Interviewer: The starting design is an antibody Fv, with heavy (HC) and light (LC) chains each numbered sequentially: VH: EVQLQESGPSLVKPSQTLSLTCSVTGDSVTKYLWSWIRKFPGNKLEYMGYISKKGKLYYHPSLKSRISITRDTSKNQYYLQLNSVTTEDTATYYCASEIEEVWGAGTTVTVSS VL: DIVLTQSPATLSVTPGDSVSLSCRASQSVGLALHWYQQKSHESPRLLIKYASVSVSGIPSRFSGSGSGTDFTLSINSVETEDFGMYFCQQRSSKPYTFGGGTKLEIK

Its target is a bacterial YcfA-like protein: MTKIDKLIARLLAKPKDLTFDELVAIFKSFGFEVGNKGKTSGSRVEFYSEELDISFYTHKPHPSSIVKSYVIKEVIVFLKEKELL

Folding the sequences together gives this model.
């Protein structure tokens, strides 16, 4: 079982300790690019797929690196609605 | 349902420009990302490039100096131009929609004197 | 460029056999790995997207698995209409690349 397989299984379990770096790795595994929407947004992050012309927007968690539970739910819904899972 | 059909010459002379048309039916050419893919003799596939929904272009680095992909919304078509062809450009050319997962039937182009 | 190595190059089977086709990437492609079928005189047809996601209209005997660098397309109980070429494609990193293909043929 690969690191990616474990990350997807973790995401689907709706964990309370998923880190932002793990979330980035999940999106990159589906071919998404990661970027900020400009210097004035600071912590704002876009996960973008040009091929699908879709984006998922969020903020880097602060001060911890742990992704909020509602964001995890939104990510799961997003991935399923876009037929990535 | 989206359908794609390639059209253009089957024979092109070396040093000339290969021009192909992909006619799109069933939806608008501006709605999806559209690509050109070719298959060489011997079953080798090459992703040549695309035009995105918003009109952004991507070209394979080895083709970047000679390839052009464009579209015409009024005709609901998109196009491939490949300049300065050689016999190594002999292939079957496909247009494809990445999002709708649909391919045209393909058109075979021979580059020969 | 990411090289996709498909094995075996040719697979000879009798209808009713179950088979597995391998695609190995020279570096991780995550889950951005897709499988196509191309029969003689036809255009490619997408079978599986994102390593394991079924495509509408594709028979359930086709399934995909794997992530990172090692991927498998499985055909449970091959039918006569399944003979032809199978290609994997990665869309993780540009340039997007295809494997060299596996020819599935009747024994």
């Amino acid at each position: 079982m690969t690191k990616i397989d474990k990350l997807i299984a973790r995401l689907l379990a709706k964990p309370k300790d998923l880190t932002f770096d793990e979330l980035v790795a999940i999106f990159k595994s589906f071919g998404f690019e990661v970027g900020n929407k400009g210097k004035t947004s600071g912590s704002r992050v876009e996960f973008y797929s040009e091929e699908l012309d879709i984006s998922f927007y969020t903020h880097k968690p602060h001060p911890s690196s742990i992704v909020k539970s509602y964001v995890i739910k939104e990510v799961i819904v997003f991935l399923k609605e876009k037929e990535l899972l | 349902e989206v359908q794609l059909q390639e059209s253009g010459p089957s024979l092109v002379k070396p040093s000339q420009t290969l021009s192909l048309t992909c006619s799109v039916t069933g939806d608008s050419v501006t709605k999806y990302l559209w690509s050109w893919i070719r298959k060489f003799p011997g079953n080798k596939l090459e992703y040549m490039g695309y035009i995105s929904k918003k009109g952004k272009l991507y070209y394979h680095p080895s083709l970047k100096s000679r390839i052009s992909i464009t579209r015409d919304t009024s005709k609901n078509q998109y196009y491939l131009q490949l300049n300065s062809v050689t016999t190594e450009d002999t292939a079957t050319y496909y247009c494809a929609s990445e999002i709708e997962e649909v391919w045209g039937a393909g058109t075979t182009v021979t580059v020969s004197s | 460029d990411i090289v996709l190595t498909q094995s075996p190059a040719t697979l000879s089977v009798t209808p009713g056999d179950s088979v597995s086709l391998s695609c190995r990437a020279s570096q991780s492609v995550g889950l951005a790995l897709h499988w196509y079928q191309q029969k003689s005189h036809e255009s490619p047809r997408l079978l599986i997207k994102y390593a394991s996601v079924s495509v509408s209209g594709i028979p359930s005997r086709f399934s995909g698995s794997g992530s990172g660098t090692d991927f498998t397309l499985s055909i449970n109980s091959v039918e006569t209409e399944d003979f032809g070429m199978y290609f994997c494609q990665q869309r993780s990193s540009k340039p997007y690349t295809f494997g060299g293909g596996t020819k599935l043929e009747i024994k």

How do they fit together?

Designer: All structures and binding effects here come from computation, not measurement. The HC loops and LC CDR3 meet an acidic stretch, target E50, E51 and D53. LC CDR1 and CDR2 cover a hydrophobic patch that includes target I4, I8, F30 and L84. Each variant is compared with its parent, the best design so far.

Interviewer: LC G30 grazes target I4 and S29. Gain, loss or no change from G30D?

Designer: A large predicted loss, with no reliable pose. There may be too little room for a charged side chain here.

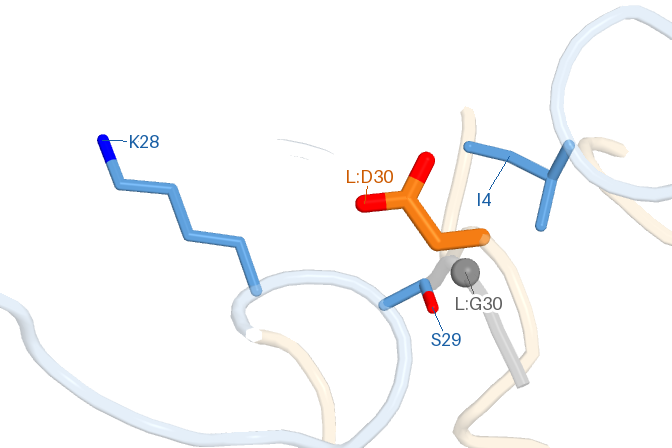
LC G30D near target I4, K28 and S29, with the old residue gray, the new orange and the target blue. These views use one predicted model apiece and draw its polar contacts as dashes; the description keeps to bonds found in a majority of the models.

Interviewer: LC S28 just reaches target I4. Does S28Q raise, lower or preserve binding?

Designer: It preserves predicted binding, and the parent stays. Glutamine also only brushes I4, suggesting a peripheral position, though LC Y96 loses its hydrogen bond to target E51.

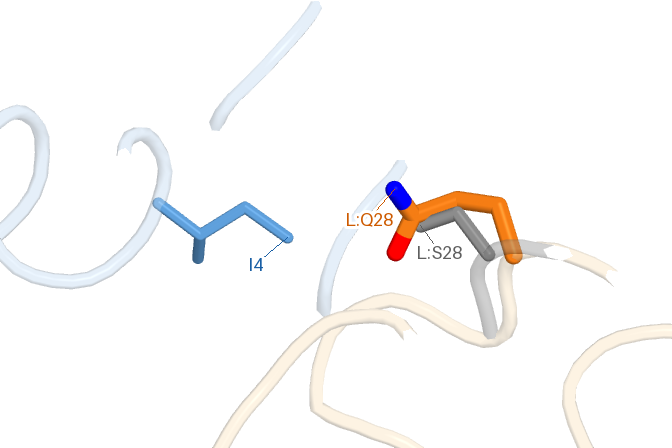
LC S28Q beside target I4.

Interviewer: LC Y50 rests against target F30 and L84. Could Y50M give a tighter hold?

Designer: No, the modelled hold is far looser, and the pose is uncertain. Flexible methionine probably cannot replace the broad, rigid ring.

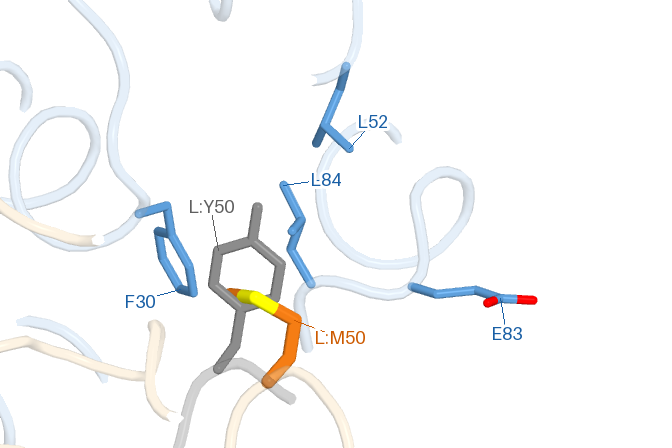
LC Y50M with target F30, L52, E83 and L84.

Interviewer: HC L33 leans on target E51. Does L33K undermine what the parent does well?

Designer: Yes, predicted binding falls. Lysine still touches E51 and hydrogen-bonds to the backbone of target E50 and E51. But HC I99 loses its E51 contact, LC Y96 its hydrogen bond to E51, and LC A32 its backbone bond to target S29. Those losses may outweigh the gains.

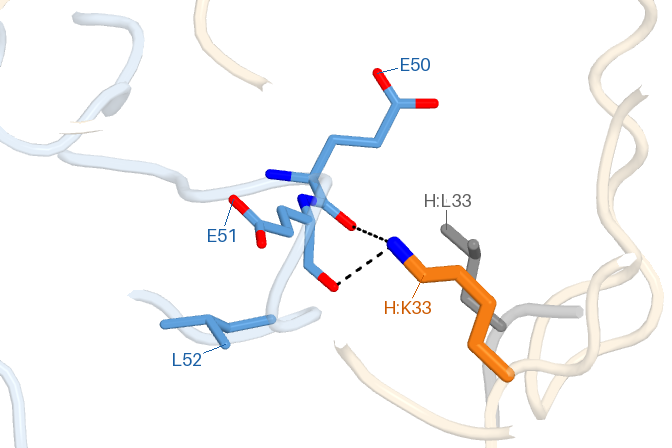
HC L33K with target E50, E51 and L52.

Interviewer: HC Y50 lies against target E50 and hydrogen-bonds to it. Is binding preserved with Y50L?

Designer: No, it is predicted to drop sharply, with no dependable pose. Leucine lacks both ring and hydroxyl, which likely hold that glutamate in place.

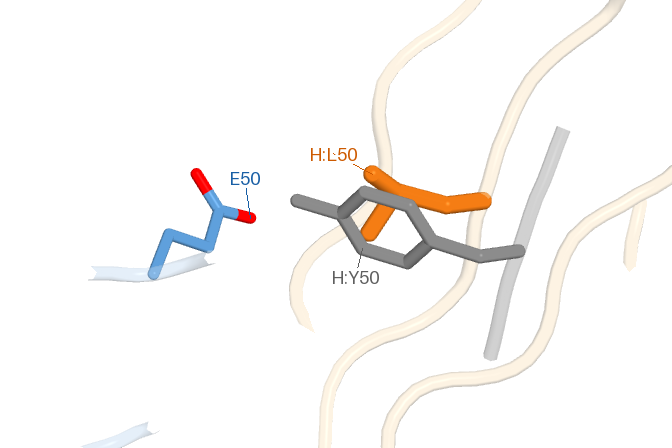
HC Y50L beside target E50.

Interviewer: HC K53 sits against target D53, forming a salt bridge. Is K53Y worse than the parent?

Designer: Yes, far worse in the prediction, and no clear pose emerges. Removing a positive charge beside this acidic stretch, or adding a bulky ring, could be responsible.

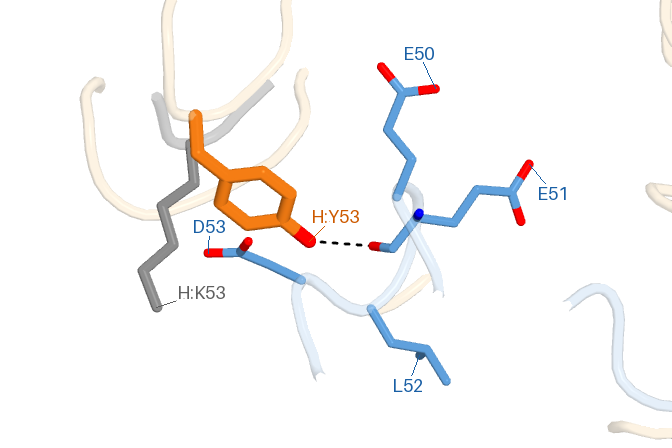
HC K53Y with target E50, E51, L52 and D53.

Interviewer: Back to LC Y50, over target F30 and L84. Gain, loss or no change from Y50A?

Designer: A large computed loss, again without a trustworthy pose. Alanine presumably leaves a gap where the ring belongs.

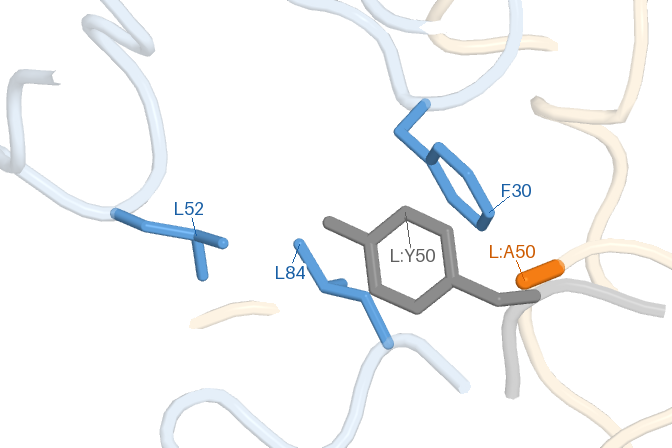
LC Y50A with target F30, L52 and L84.

Interviewer: LC A32 shares a backbone hydrogen bond with target S29, LC V53 touches target L84 and L85, and LC R91 salt-bridges target E51. Together, do A32V, V53K and R91A raise, lower or preserve binding?

Designer: They raise predicted binding, making this the parent. LC V32 meets target F30, LC K53 hydrogen-bonds to the backbone of target L85, and LC A91 hardly reaches E51. LC H34 and Y50 gain hydrogen bonds to E51, perhaps because the arginine's departure makes room, and that tyrosine also meets target L52. Lost are HC K53's salt bridge, LC L31's contact with target I8 and LC Y96's bond to E51. No single substitution can take the credit.

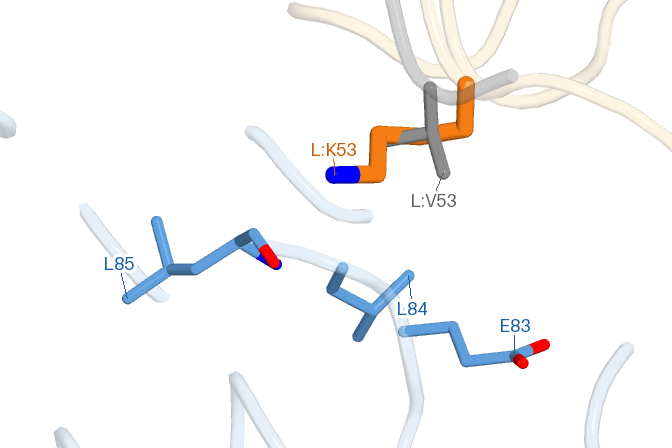
LC V53K with target E83, L84 and L85.

Interviewer: LC L31 now touches target I4 and F30, with a backbone hydrogen bond to S29. Could L31F tighten the hold?

Designer: Yes, the modelled hold is tighter, and L31F carries forward. Phenylalanine keeps those interactions and also lies against target I8 and S29. The larger ring seems to fill the hydrophobic patch better.

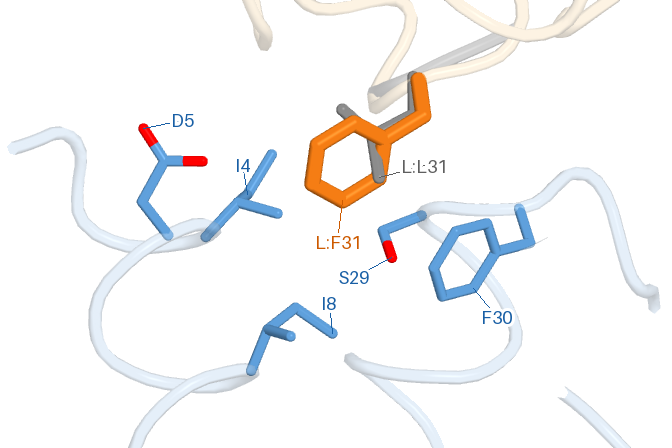
LC L31F with target I4, I8, S29 and F30.

Interviewer: LC H34 touches and hydrogen-bonds to target E51. Does H34N undermine the parent?

Designer: No, it is predicted to keep pace, so histidine stays. Asparagine makes no lasting target contact, and LC Y50 also loses its bond to E51. Those hydrogen bonds therefore appear dispensable.

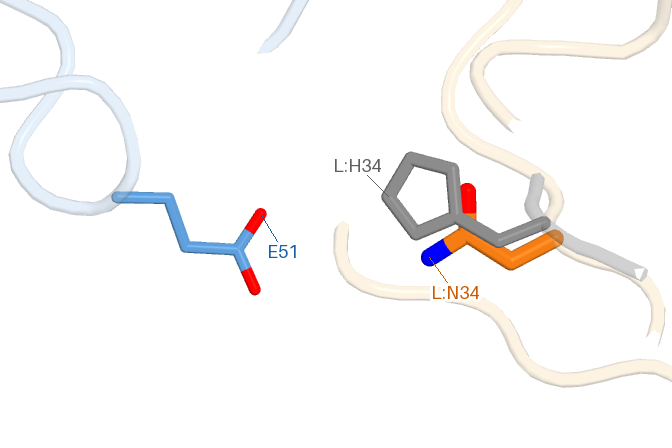
LC H34N beside target E51.

Interviewer: HC E98 only skims target E51. Is binding preserved with E98P?

Designer: Preserved and improved, by prediction, so this becomes the parent. Proline has no persistent target contact, so contacts don't explain the gain. It may help by removing a negative charge near E51 or by stiffening HC CDR3.

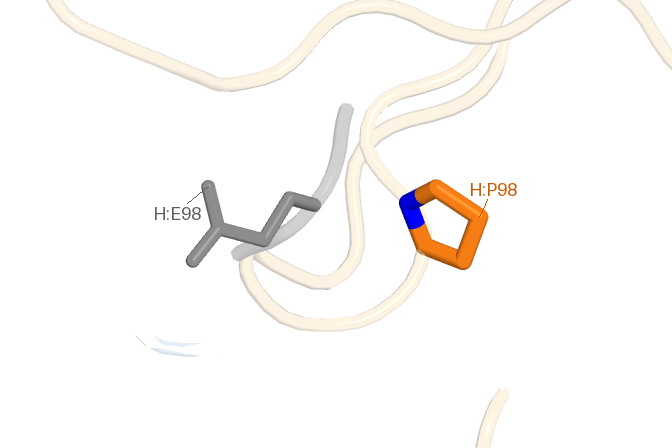
HC E98P, with the old binder laid onto the new pose.

Interviewer: HC S52 has no regular target contact, LC G30 brushes target I4 and S29, and LC F31 covers target I4, I8, S29 and F30. Is HC S52E with LC G30A and F31M worse than the parent?

Designer: Yes, computed binding is worse. HC E52 puts negative charge beside target E50 and D53, and HC K56 loses its salt bridge to E50. LC A30 meets S29, while LC M31 misses I8. Repulsion and poorer filling plausibly outweigh the added contacts, but the effects cannot be separated.

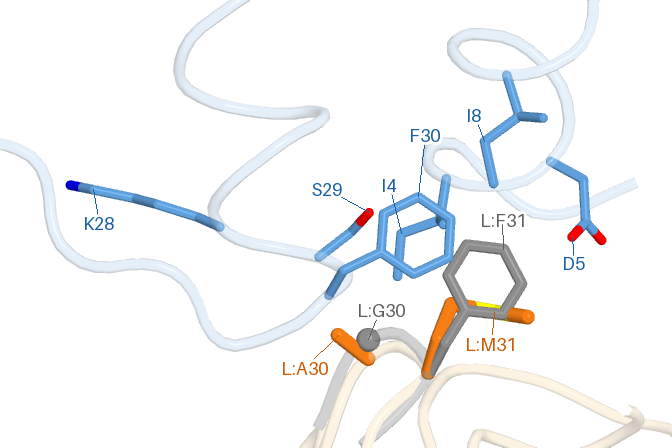
LC F31M and G30A with target I4, I8, S29 and F30.

Interviewer: LC Y50 now hydrogen-bonds to target E51 and touches L52 and L84. Gain, loss or no change from Y50I?

Designer: A predicted loss. Isoleucine contacts target F30 and L84 but gives up E51 and L52. Since the hydrogen bond seems expendable, and methionine and alanine also fare poorly, the ring's shape probably matters most.

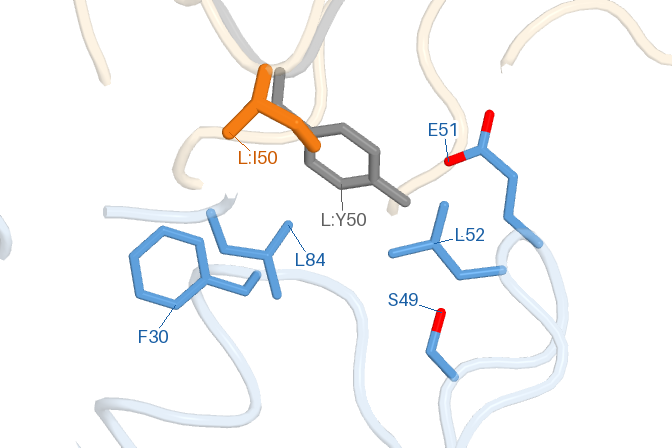
LC Y50I with target F30, E51, L52 and L84.

Interviewer: HC K54 grazes target Y48 and D53, LC F31 fills the hydrophobic patch, and LC A91 skims target E51. Does HC K54S with LC F31L and A91G raise, lower or preserve binding?

Designer: It lowers expected binding. The serine and glycine make only faint contact, and the leucine no longer reaches target I8. HC K53 gains hydrogen bonds to D53, while LC S67 loses one to target D5. Undoing L31F is a likely cause, given its benefit alone, though the other substitutions may contribute.

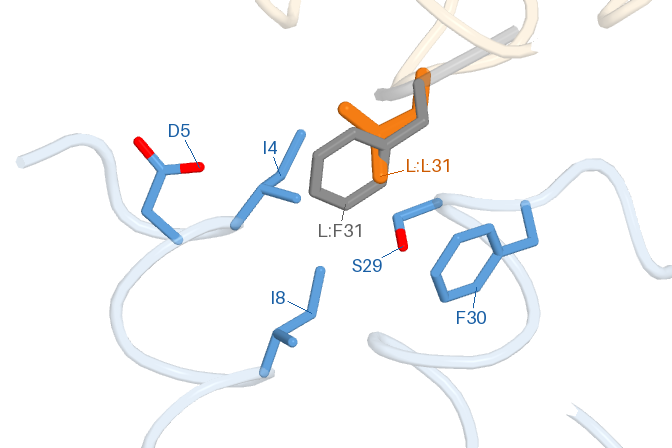
LC F31L with target I4, I8, S29 and F30.

Interviewer: LC V32 nestles against target F30. Could V32M give a tighter hold?

Designer: No, the predicted hold is looser. Methionine reaches target G31 as well as F30, and HC K54 gains a salt bridge to target D53. But LC H34 parts from target E51, and LC Y50 from target L52. The longer side chain may crowd its neighbours.

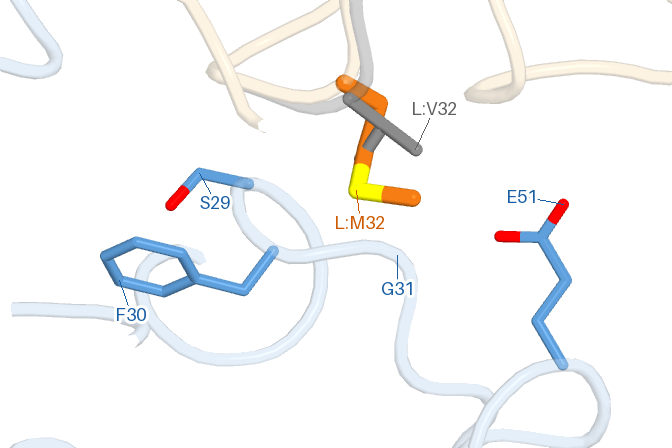
LC V32M with target S29, F30, G31 and E51.

Interviewer: Which design comes out best?

Designer: The one carrying HC E98P and LC L31F, A32V, V53K and R91A, predicted to bind far better than the start: VH: EVQLQESGPSLVKPSQTLSLTCSVTGDSVTKYLWSWIRKFPGNKLEYMGYISKKGKLYYHPSLKSRISITRDTSKNQYYLQLNSVTTEDTATYYCASPIEEVWGAGTTVTVSS VL: DIVLTQSPATLSVTPGDSVSLSCRASQSVGFVLHWYQQKSHESPRLLIKYASKSVSGIPSRFSGSGSGTDFTLSINSVETEDFGMYFCQQASSKPYTFGGGTKLEIK

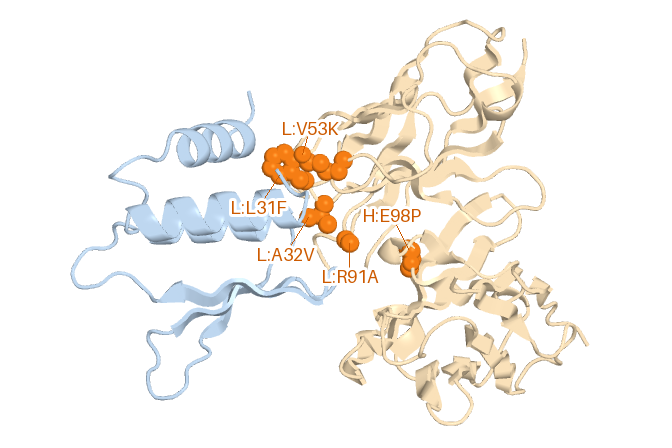
The final complex, target pale blue and binder pale orange, with side chains changed from the start as orange spheres.

Interviewer: What does this target want from a binder?

Designer: The predictions favor aromatic rings on its hydrophobic surface: LC F31 over target I4, I8 and F30, and LC Y50 against target L52 and L84. Compact LC V32, small LC A91 and LC K53, bonded to the backbone of target L85, are favored as a set. LC S67 adds hydrogen bonds to target T2 and D5.

At the acidic stretch, they favor hydrogen-bond donors and well-placed positive charge: HC Y50, HC K56 and LC K94 around target E50, and HC K53 at target D53. Proline beats glutamate at HC 98, but lysine at HC 33 shows that added positive charge can also hurt.

They argue against replacing either Y50 with an aliphatic residue, shrinking LC F31, lengthening LC V32, or putting an acid at LC 30 or, less certainly, HC 52.